# Shaping an antibody Fv against a Kutzneria DUF6292 protein

The target is a DUF6292 domain-containing protein from Kutzneria.

Target sequence: MNVDPDSLTARGLANYVVSVAAALRVPGHAVHHEVSELSSAYLALHRRSPVFPEMDLMLLWDERHGWSVALETAPADDPVVLAYLGGDVLAEADEVHRFVEDVIAGRCPGQPEAPTPLDHDQIEELVWRLAARAEDGLAA

Starting Fv, numbered sequentially along each chain: VH: QVQLQESGPGLVKPSQTLSLTCSFSGFSLSTSDVRAGWIRQPSGKGLEWLAHIKSNNKKYYNPSLKSRLTISKDTSKNQVSLKITSVTAADTAVYFCAHTGHYSNGYYYWGQGTLVTVSS VL: DIQMTQSTSSLSASVGDRVTITCRASQSINGRLNWYQQKPGKAVKLLIYYTLLFRSGVPSRFSGSGSGTDYTLTISSLQQEDFATYFCQQTYSYSFTFGQGTKLEIK

The predicted pose of the binder on its target:
């Protein structure tokens, strides 16, 4: 999405990512997000699946595909995705938490394929949905 | 549904350039993260990986064929293309295009393939 | 360039058999190994990626294992629809090379 970094939409994304990190008890230094042409977020989970016991997991988000759990790979390498959550790209924080816990338990939640990416009209709707979240982080 | 369809010349004479096109439907290359490749299969033989293009336009080629191969994408036509220069009879094969979806974790979607015969 | 070797080009089996297909890489590929199924006149299908992860809709009788240079595809109870040619592929380095294929035939 092409929005001003000081916009309500950009604040809304930051607030949403923080709410998900809080639900997962991921500390702020392990959370990163970027507002850009393809906005994204990264959470270092410091946890592992029994399927890949030697690799840490990361939680990824982007505006077109939503949430996924992947193996930690070098920044230059494509992630190895274990599962995509699917459904709403702004899934509730509790839903994301359950999804992550299922992967860590060695279950097969969500779906293995990437969801159909959001189209232009859906991204325009996402911009408004994120703008509406700009006030949530100010409640404290 | 994501679908891929190869289009090619059928017959090509030796020394000419073979041009192949893969048309995508079910999503738009202008708004989607494309990661696509070309694979060929000579009659009665295995699969040979030829080339791959990533969403950031990075391109990768089979090193034994690299000087002859060009992969490209055209988002306005929703297409990925492959060119093979200076063809010989060894280039006779069924040519497949394939797409990994979001990341390059495996070719999830394949076309049905198009036969190209190199013959005088 | 990483060579992928499927030492068995053809394998005969009966419905209900347990079948194992092997694939060896010329160097360690750190689990970046895919399995594909090809039937005559049909599109190639991805079954397994990254050694043991499944595409949606792949029957549970398929499984993958391995590490380093040695990988296997196992079909626990062979069904009629499983008679096909199976290819491994590495995606560790750019020439995403395939093995030669193993044709699984009715005994």

All structures and binding outcomes here are computed predictions, not measurements.

## CDR-H3 and the light-chain loops

Round 1 combines VH Y103G, VL L52R and VL Y94D. VH Y103 rests on target residues D78, P79 and V81 (target residues carry no chain prefix), VL L52 lies against V51 and F52, and VL Y94 has no lasting contact. Together, the substitutions yield a binder predicted to be tighter, which becomes the reference, the design to beat.

VL R52 stays against F52, hydrogen-bonds to the V51 backbone and forms a salt bridge with E54. VH G103 only grazes Y84, while neighboring VH H102 gains a backbone hydrogen bond to it. VL D94 remains unengaged. The new charge pair plausibly helps, but the credit cannot be divided.

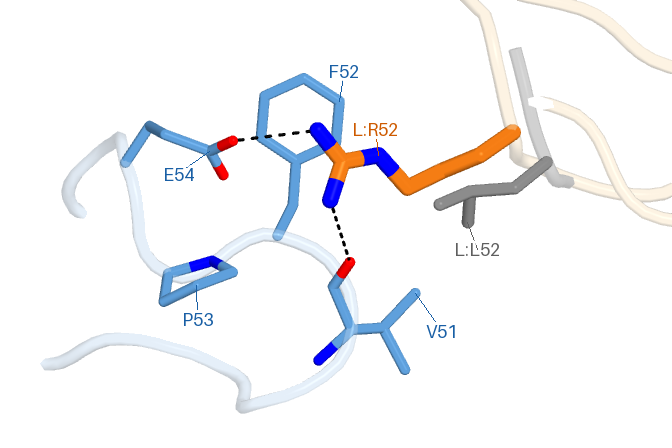
VL L52R beside V51, F52 and E54, with the old side chain gray, the new one orange and target residues blue. Only one of the repeated predictions is pictured each time, with dashes for its possible hydrogen bonds; only those that persist from model to model count as bonds in the text.

Round 2 tests VL R32Y, replacing a CDR-L1 arginine that hydrogen-bonds to the D78 backbone. As far as predicted binding goes, the substitution is strongly detrimental. No reliable bound structure emerges. In this design the arginine's bond may be an anchor that tyrosine cannot reproduce.

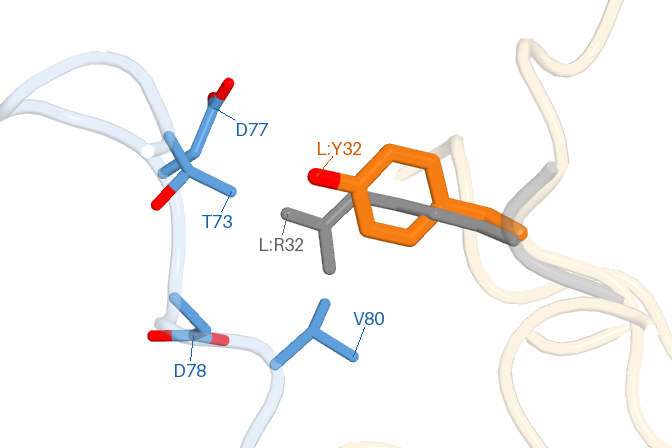
VL R32Y on the reference pose, near T73, D77, D78 and V80.

Round 3 pairs VL Y50A with VL L53D in CDR-L2. The tyrosine sits against F52, L71 and V80, and the leucine against L82. With both substitutions, the binder is expected to grip the target far worse, and its placement becomes uncertain. Removing a ring from this hydrophobic patch and bringing a carboxylate up to it could each be costly.

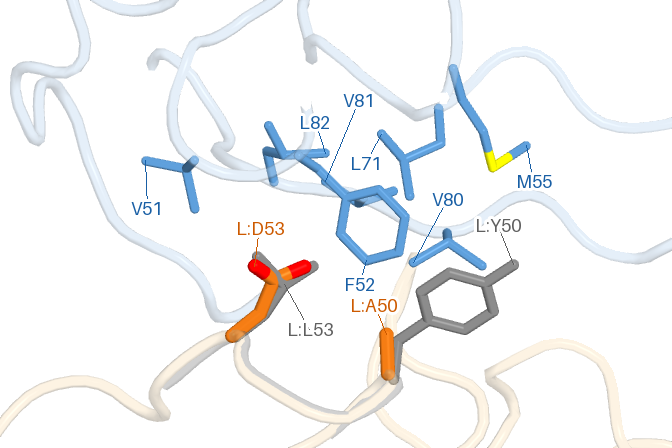
VL Y50A and VL L53D on the reference pose, near F52, L71, V80 and L82.

Round 4 makes VL Y50M alone, again replacing the ring that meets F52, L71 and V80. The variant's modeled grip is far looser than before, with no dependable pose. Methionine is hydrophobic too, so the patch probably needs the breadth and rigidity of the ring as well.

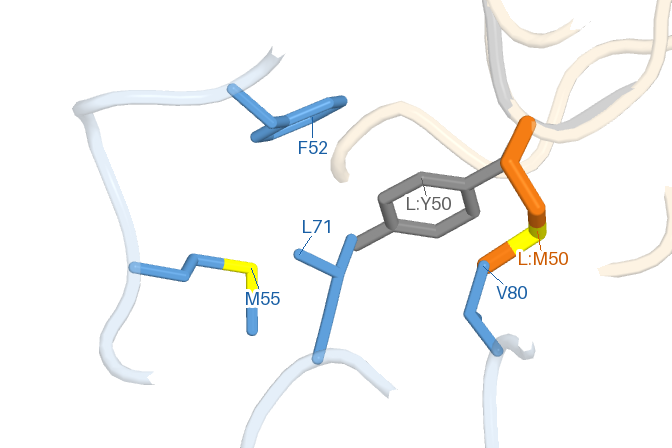
VL Y50M on the reference pose, among F52, M55, L71 and V80.

Round 5 combines VH H102K, VH N105P and VL R32Y. VH H102 hydrogen-bonds to D62 and Y84 and leans on H65. VH N105 bonds to the V81 backbone, and VL R32 to that of D78. With these substitutions, predicted binding weakens sharply, and the complex is too uncertain to assign contacts. VL R32Y is already very damaging alone in this reference, so the result says little about the other two.

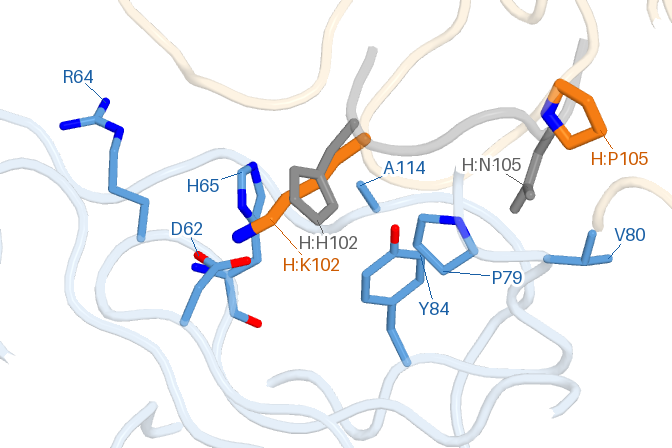
VH H102K and VH N105P on the reference pose, near D62, H65, V80 and Y84.

Round 6 joins VL Y49L to VL Y50F. Framework residue VL Y49 hydrogen-bonds to the V81 backbone and touches P112, while VL Y50 covers F52, L71 and V80. The pair is evaluated for its effect on binding, and the computed call is strongly unfavorable. No trustworthy pose results. Both hydroxyls and one ring disappear, and although the bond to V81 is a likely casualty, either substitution could be responsible.

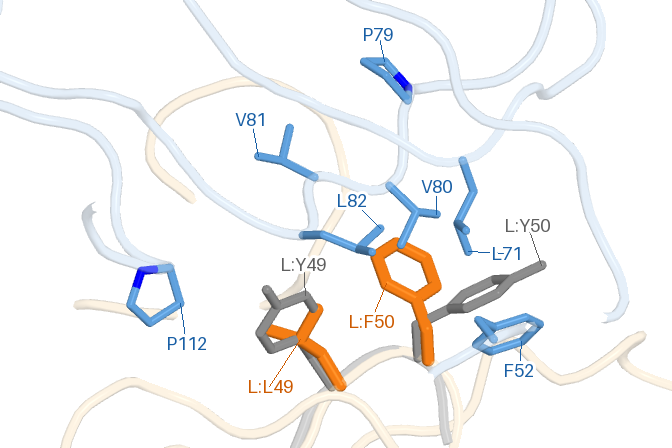
VL Y49L and VL Y50F on the reference pose, near F52, L71, V81 and P112.

## Along CDR-H3

Round 7 isolates VH N105P, removing the amide that bonds to the V81 backbone. Applied to the reference, it yields a binder predicted to be looser. The proline settles on V80 and VH G103 gains a backbone bond with V81, but VH S104 loses its hold on D78 and P79. Proline cannot donate a hydrogen bond and restricts the backbone, which may disturb the loop as it sits in this design.

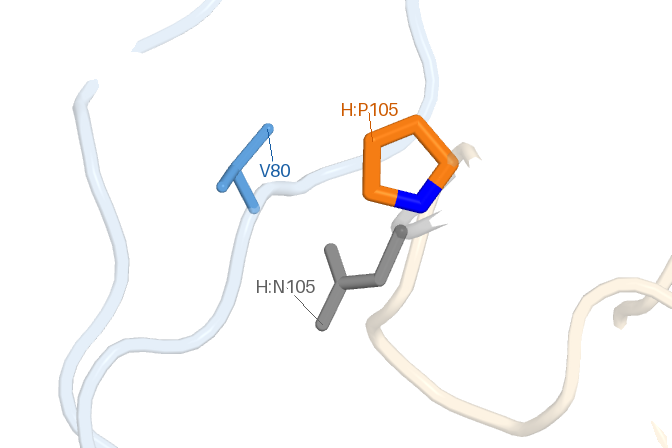
VH N105P beside V80, with the reference binder laid onto the variant's pose.

Round 8 replaces the same asparagine, and its link to V81, through VH N105F. For predicted binding, the substitution is highly detrimental. The variant finds no convincing placement, perhaps because a bulky nonpolar ring fits poorly where a small amide meets the target backbone.

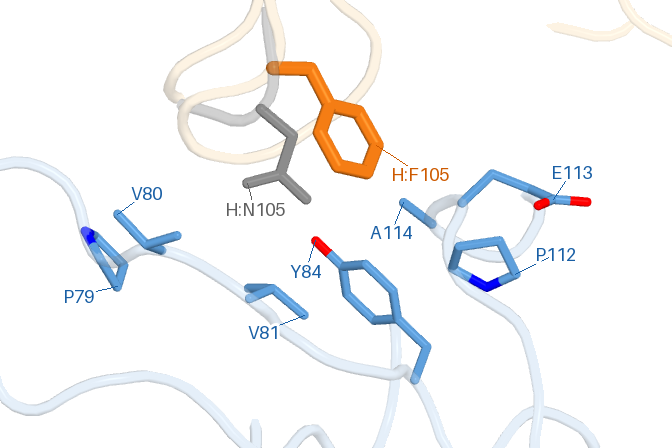
VH N105F near P79, V80, V81, Y84 and P112.

Round 9 makes VH Y109F, at a tyrosine that only brushes E113 and A114. With this substitution, the binder is predicted to grip the target worse. The phenylalanine keeps no stable contact, but so marginal a change does not explain the decline.

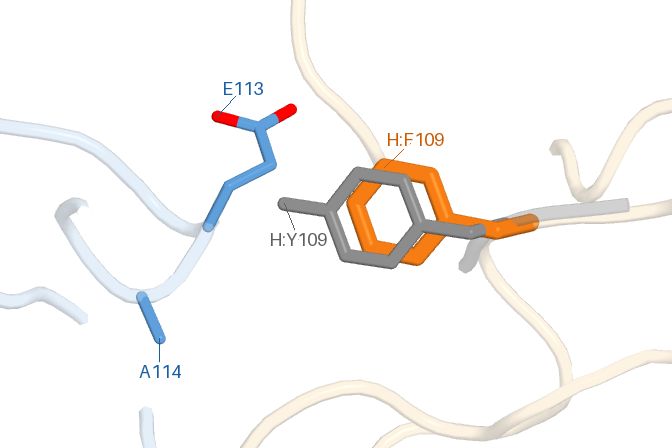
VH Y109F near E113 and A114.

Round 10 tries VH N105I, again at the residue bonded to the V81 backbone. The variant's expected grip is much looser than before, and its bound structure is unresolved. Isoleucine lacks a polar side chain and branches close to the backbone, either of which could upset this loop.

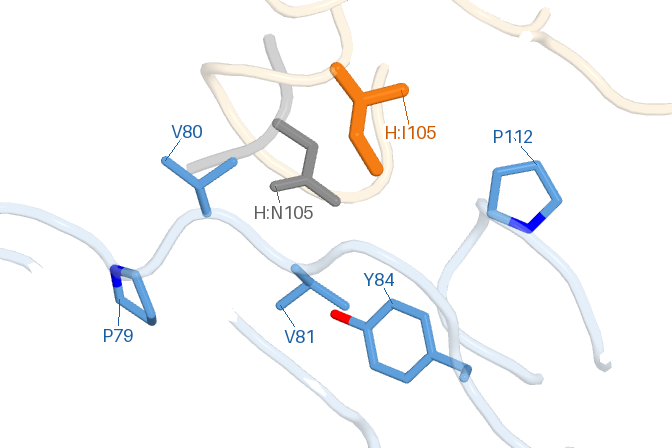
VH N105I near P79, V80, V81, Y84 and P112.

## The target loops at E54 and R64

Round 11 makes VL R52A, trimming the arginine that engages V51, F52 and E54. With alanine here, modeled binding weakens greatly, and no credible pose remains. This single substitution supports the inference that the arginine's reach and charge matter, although it does not separate the salt bridge from the packing. The round 1 design is still the reference.

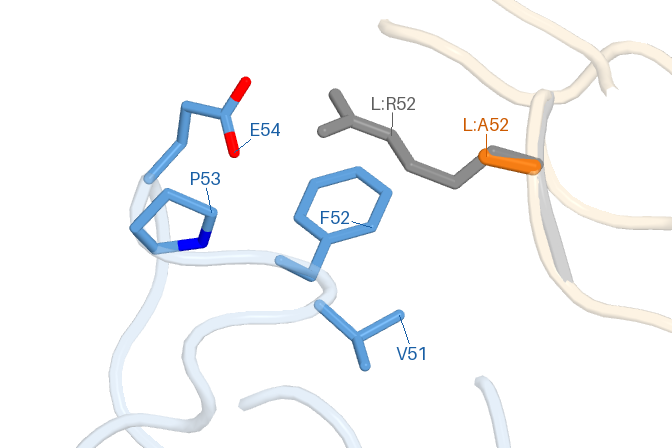
VL R52A on the reference pose, beside V51, F52, P53 and E54.

Round 12 tests VH T31Q in CDR-H1, where the threonine scarcely reaches R64. Evaluated for its effect on binding, the substitution receives a favorable prediction and joins the reference. The glutamine lies along R64 and hydrogen-bonds to it, although VH S104 lets go of D78 and P79. The longer side chain probably brings an acceptor within easy reach of the arginine.

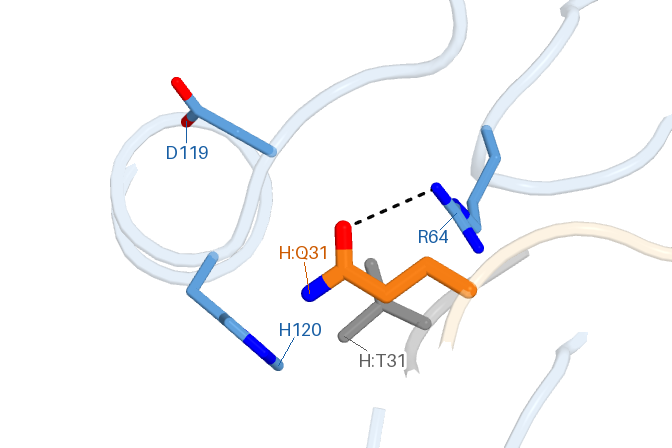
VH T31Q near R64, D119 and H120.

Round 13 makes VL G31F, at a CDR-L1 glycine with no persistent target contact. The substitution yields a binder predicted to be tighter and is carried forward. The new ring rests against F52 and E54, likely extending the surface that CDR-L2 already buries. Elsewhere, VH G103 gains a backbone bond with V81, and VL R32 trades its bond to the D78 backbone for a salt bridge with D77.

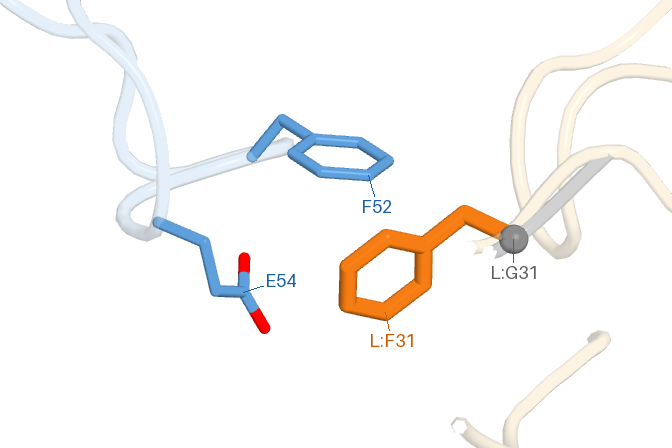
VL G31F beside F52 and E54.

## Around the target's D78 and E113

Round 14 repeats VH N105I in the updated reference, where the asparagine now hydrogen-bonds to D78. As far as computed binding goes, the substitution is detrimental, though less so than in round 10. Isoleucine lies against D78 but cannot bond to it, probably a poor exchange beside a carboxylate.

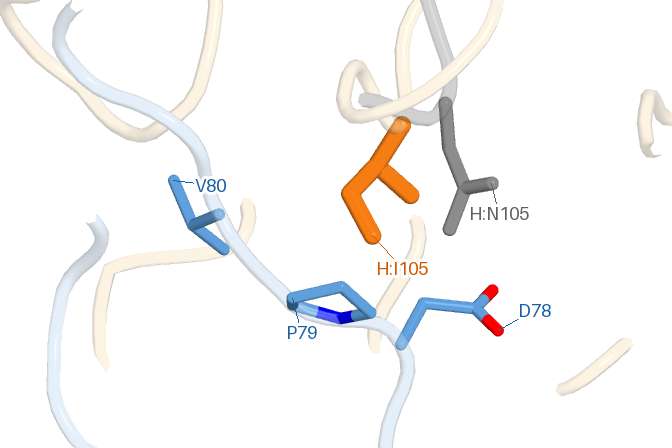
VH N105I beside D78, P79 and V80.

Round 15 revisits VH N105P, replacing that same partner of D78. With proline, the binder is predicted to grip the target about the same, and the reference stands. Proline again meets V80. VH H102 gains packing against Y84 and VH Y108 a hydrogen bond to E113, while VL Y49 and VL S56 lose contacts. These shifts may cancel out. The VH S104 contacts lost in round 7 are also already gone, which could explain the milder result.

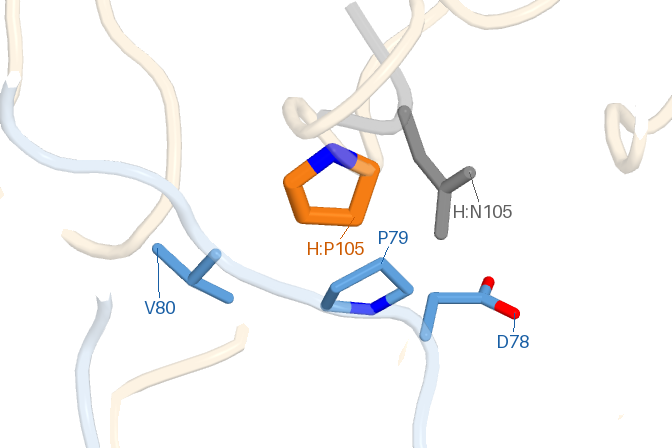
VH N105P beside D78, P79 and V80.

Round 16 combines VH Y108F with VL R32Y. VH Y108 lies against E113, and VL R32 forms the salt bridge with D77. The variant's predicted grip is tighter than before, and it becomes the reference.

VH F108 keeps the contact with E113, while VL Y32 only skims T73, D77, D78 and V80. VL Y49 gains packing against P112 and VL R55 against E113, although VH H102 and VH G103 give up some contacts. Neither substitution can be credited alone. The contrast with round 2 suggests that context matters: with VL F31 and the other changes present, the arginine may no longer be needed as an anchor.

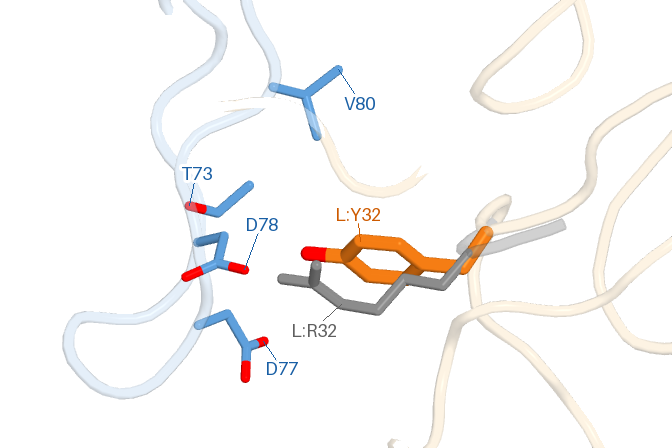
VL R32Y near T73, D77, D78 and V80.

## The whole interface

The round 16 design is the best overall and is predicted to bind far better than the start. It carries VH T31Q, VH Y103G and VH Y108F, together with VL G31F, VL R32Y, VL L52R and VL Y94D, and its interface is modeled with confidence.

Final Fv: VH: QVQLQESGPGLVKPSQTLSLTCSFSGFSLSQSDVRAGWIRQPSGKGLEWLAHIKSNNKKYYNPSLKSRLTISKDTSKNQVSLKITSVTAADTAVYFCAHTGHGSNGYFYWGQGTLVTVSS VL: DIQMTQSTSSLSASVGDRVTITCRASQSINFYLNWYQQKPGKAVKLLIYYTRLFRSGVPSRFSGSGSGTDYTLTISSLQQEDFATYFCQQTYSDSFTFGQGTKLEIK

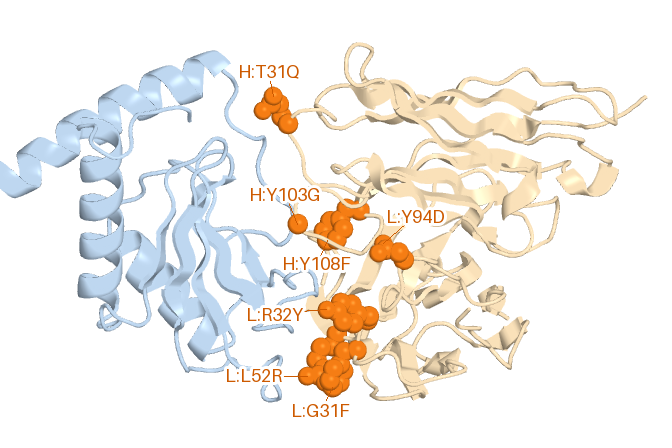
The final complex, with the target pale blue, the binder pale orange and side chains that differ from the start as orange spheres.

The predictions favor a binder that covers the hydrophobic surface formed by F52, M55, L71, V80 and L82, using aromatic rings at VL 31 and VL 50 and a leucine at VL 53. Around that patch, they favor arginines facing acidic residues: VL R52 with E54, VH R35 with D78 and VL R55 with E113, although only the first is tested by substitution.

VL Y49 bonds to the V81 backbone, small polar VL S56 and aromatic VH F108 hold the region around E113, and VH H102 meets H65 and Y84. At VH 31, the predictions prefer a polar side chain long enough to reach R64.

They disfavor removing the ring at VL 50, truncating VL R52, placing isoleucine or phenylalanine at VH 105, and dropping the hydroxyl of VH Y109. Aspartate at VL 53, leucine at VL 49 and lysine at VH 102 are suspect, but appear only in combinations. Proline at VH 105 and tyrosine at VL 32 fare differently as the surrounding design changes, so each needs to be judged in the binder that will carry it.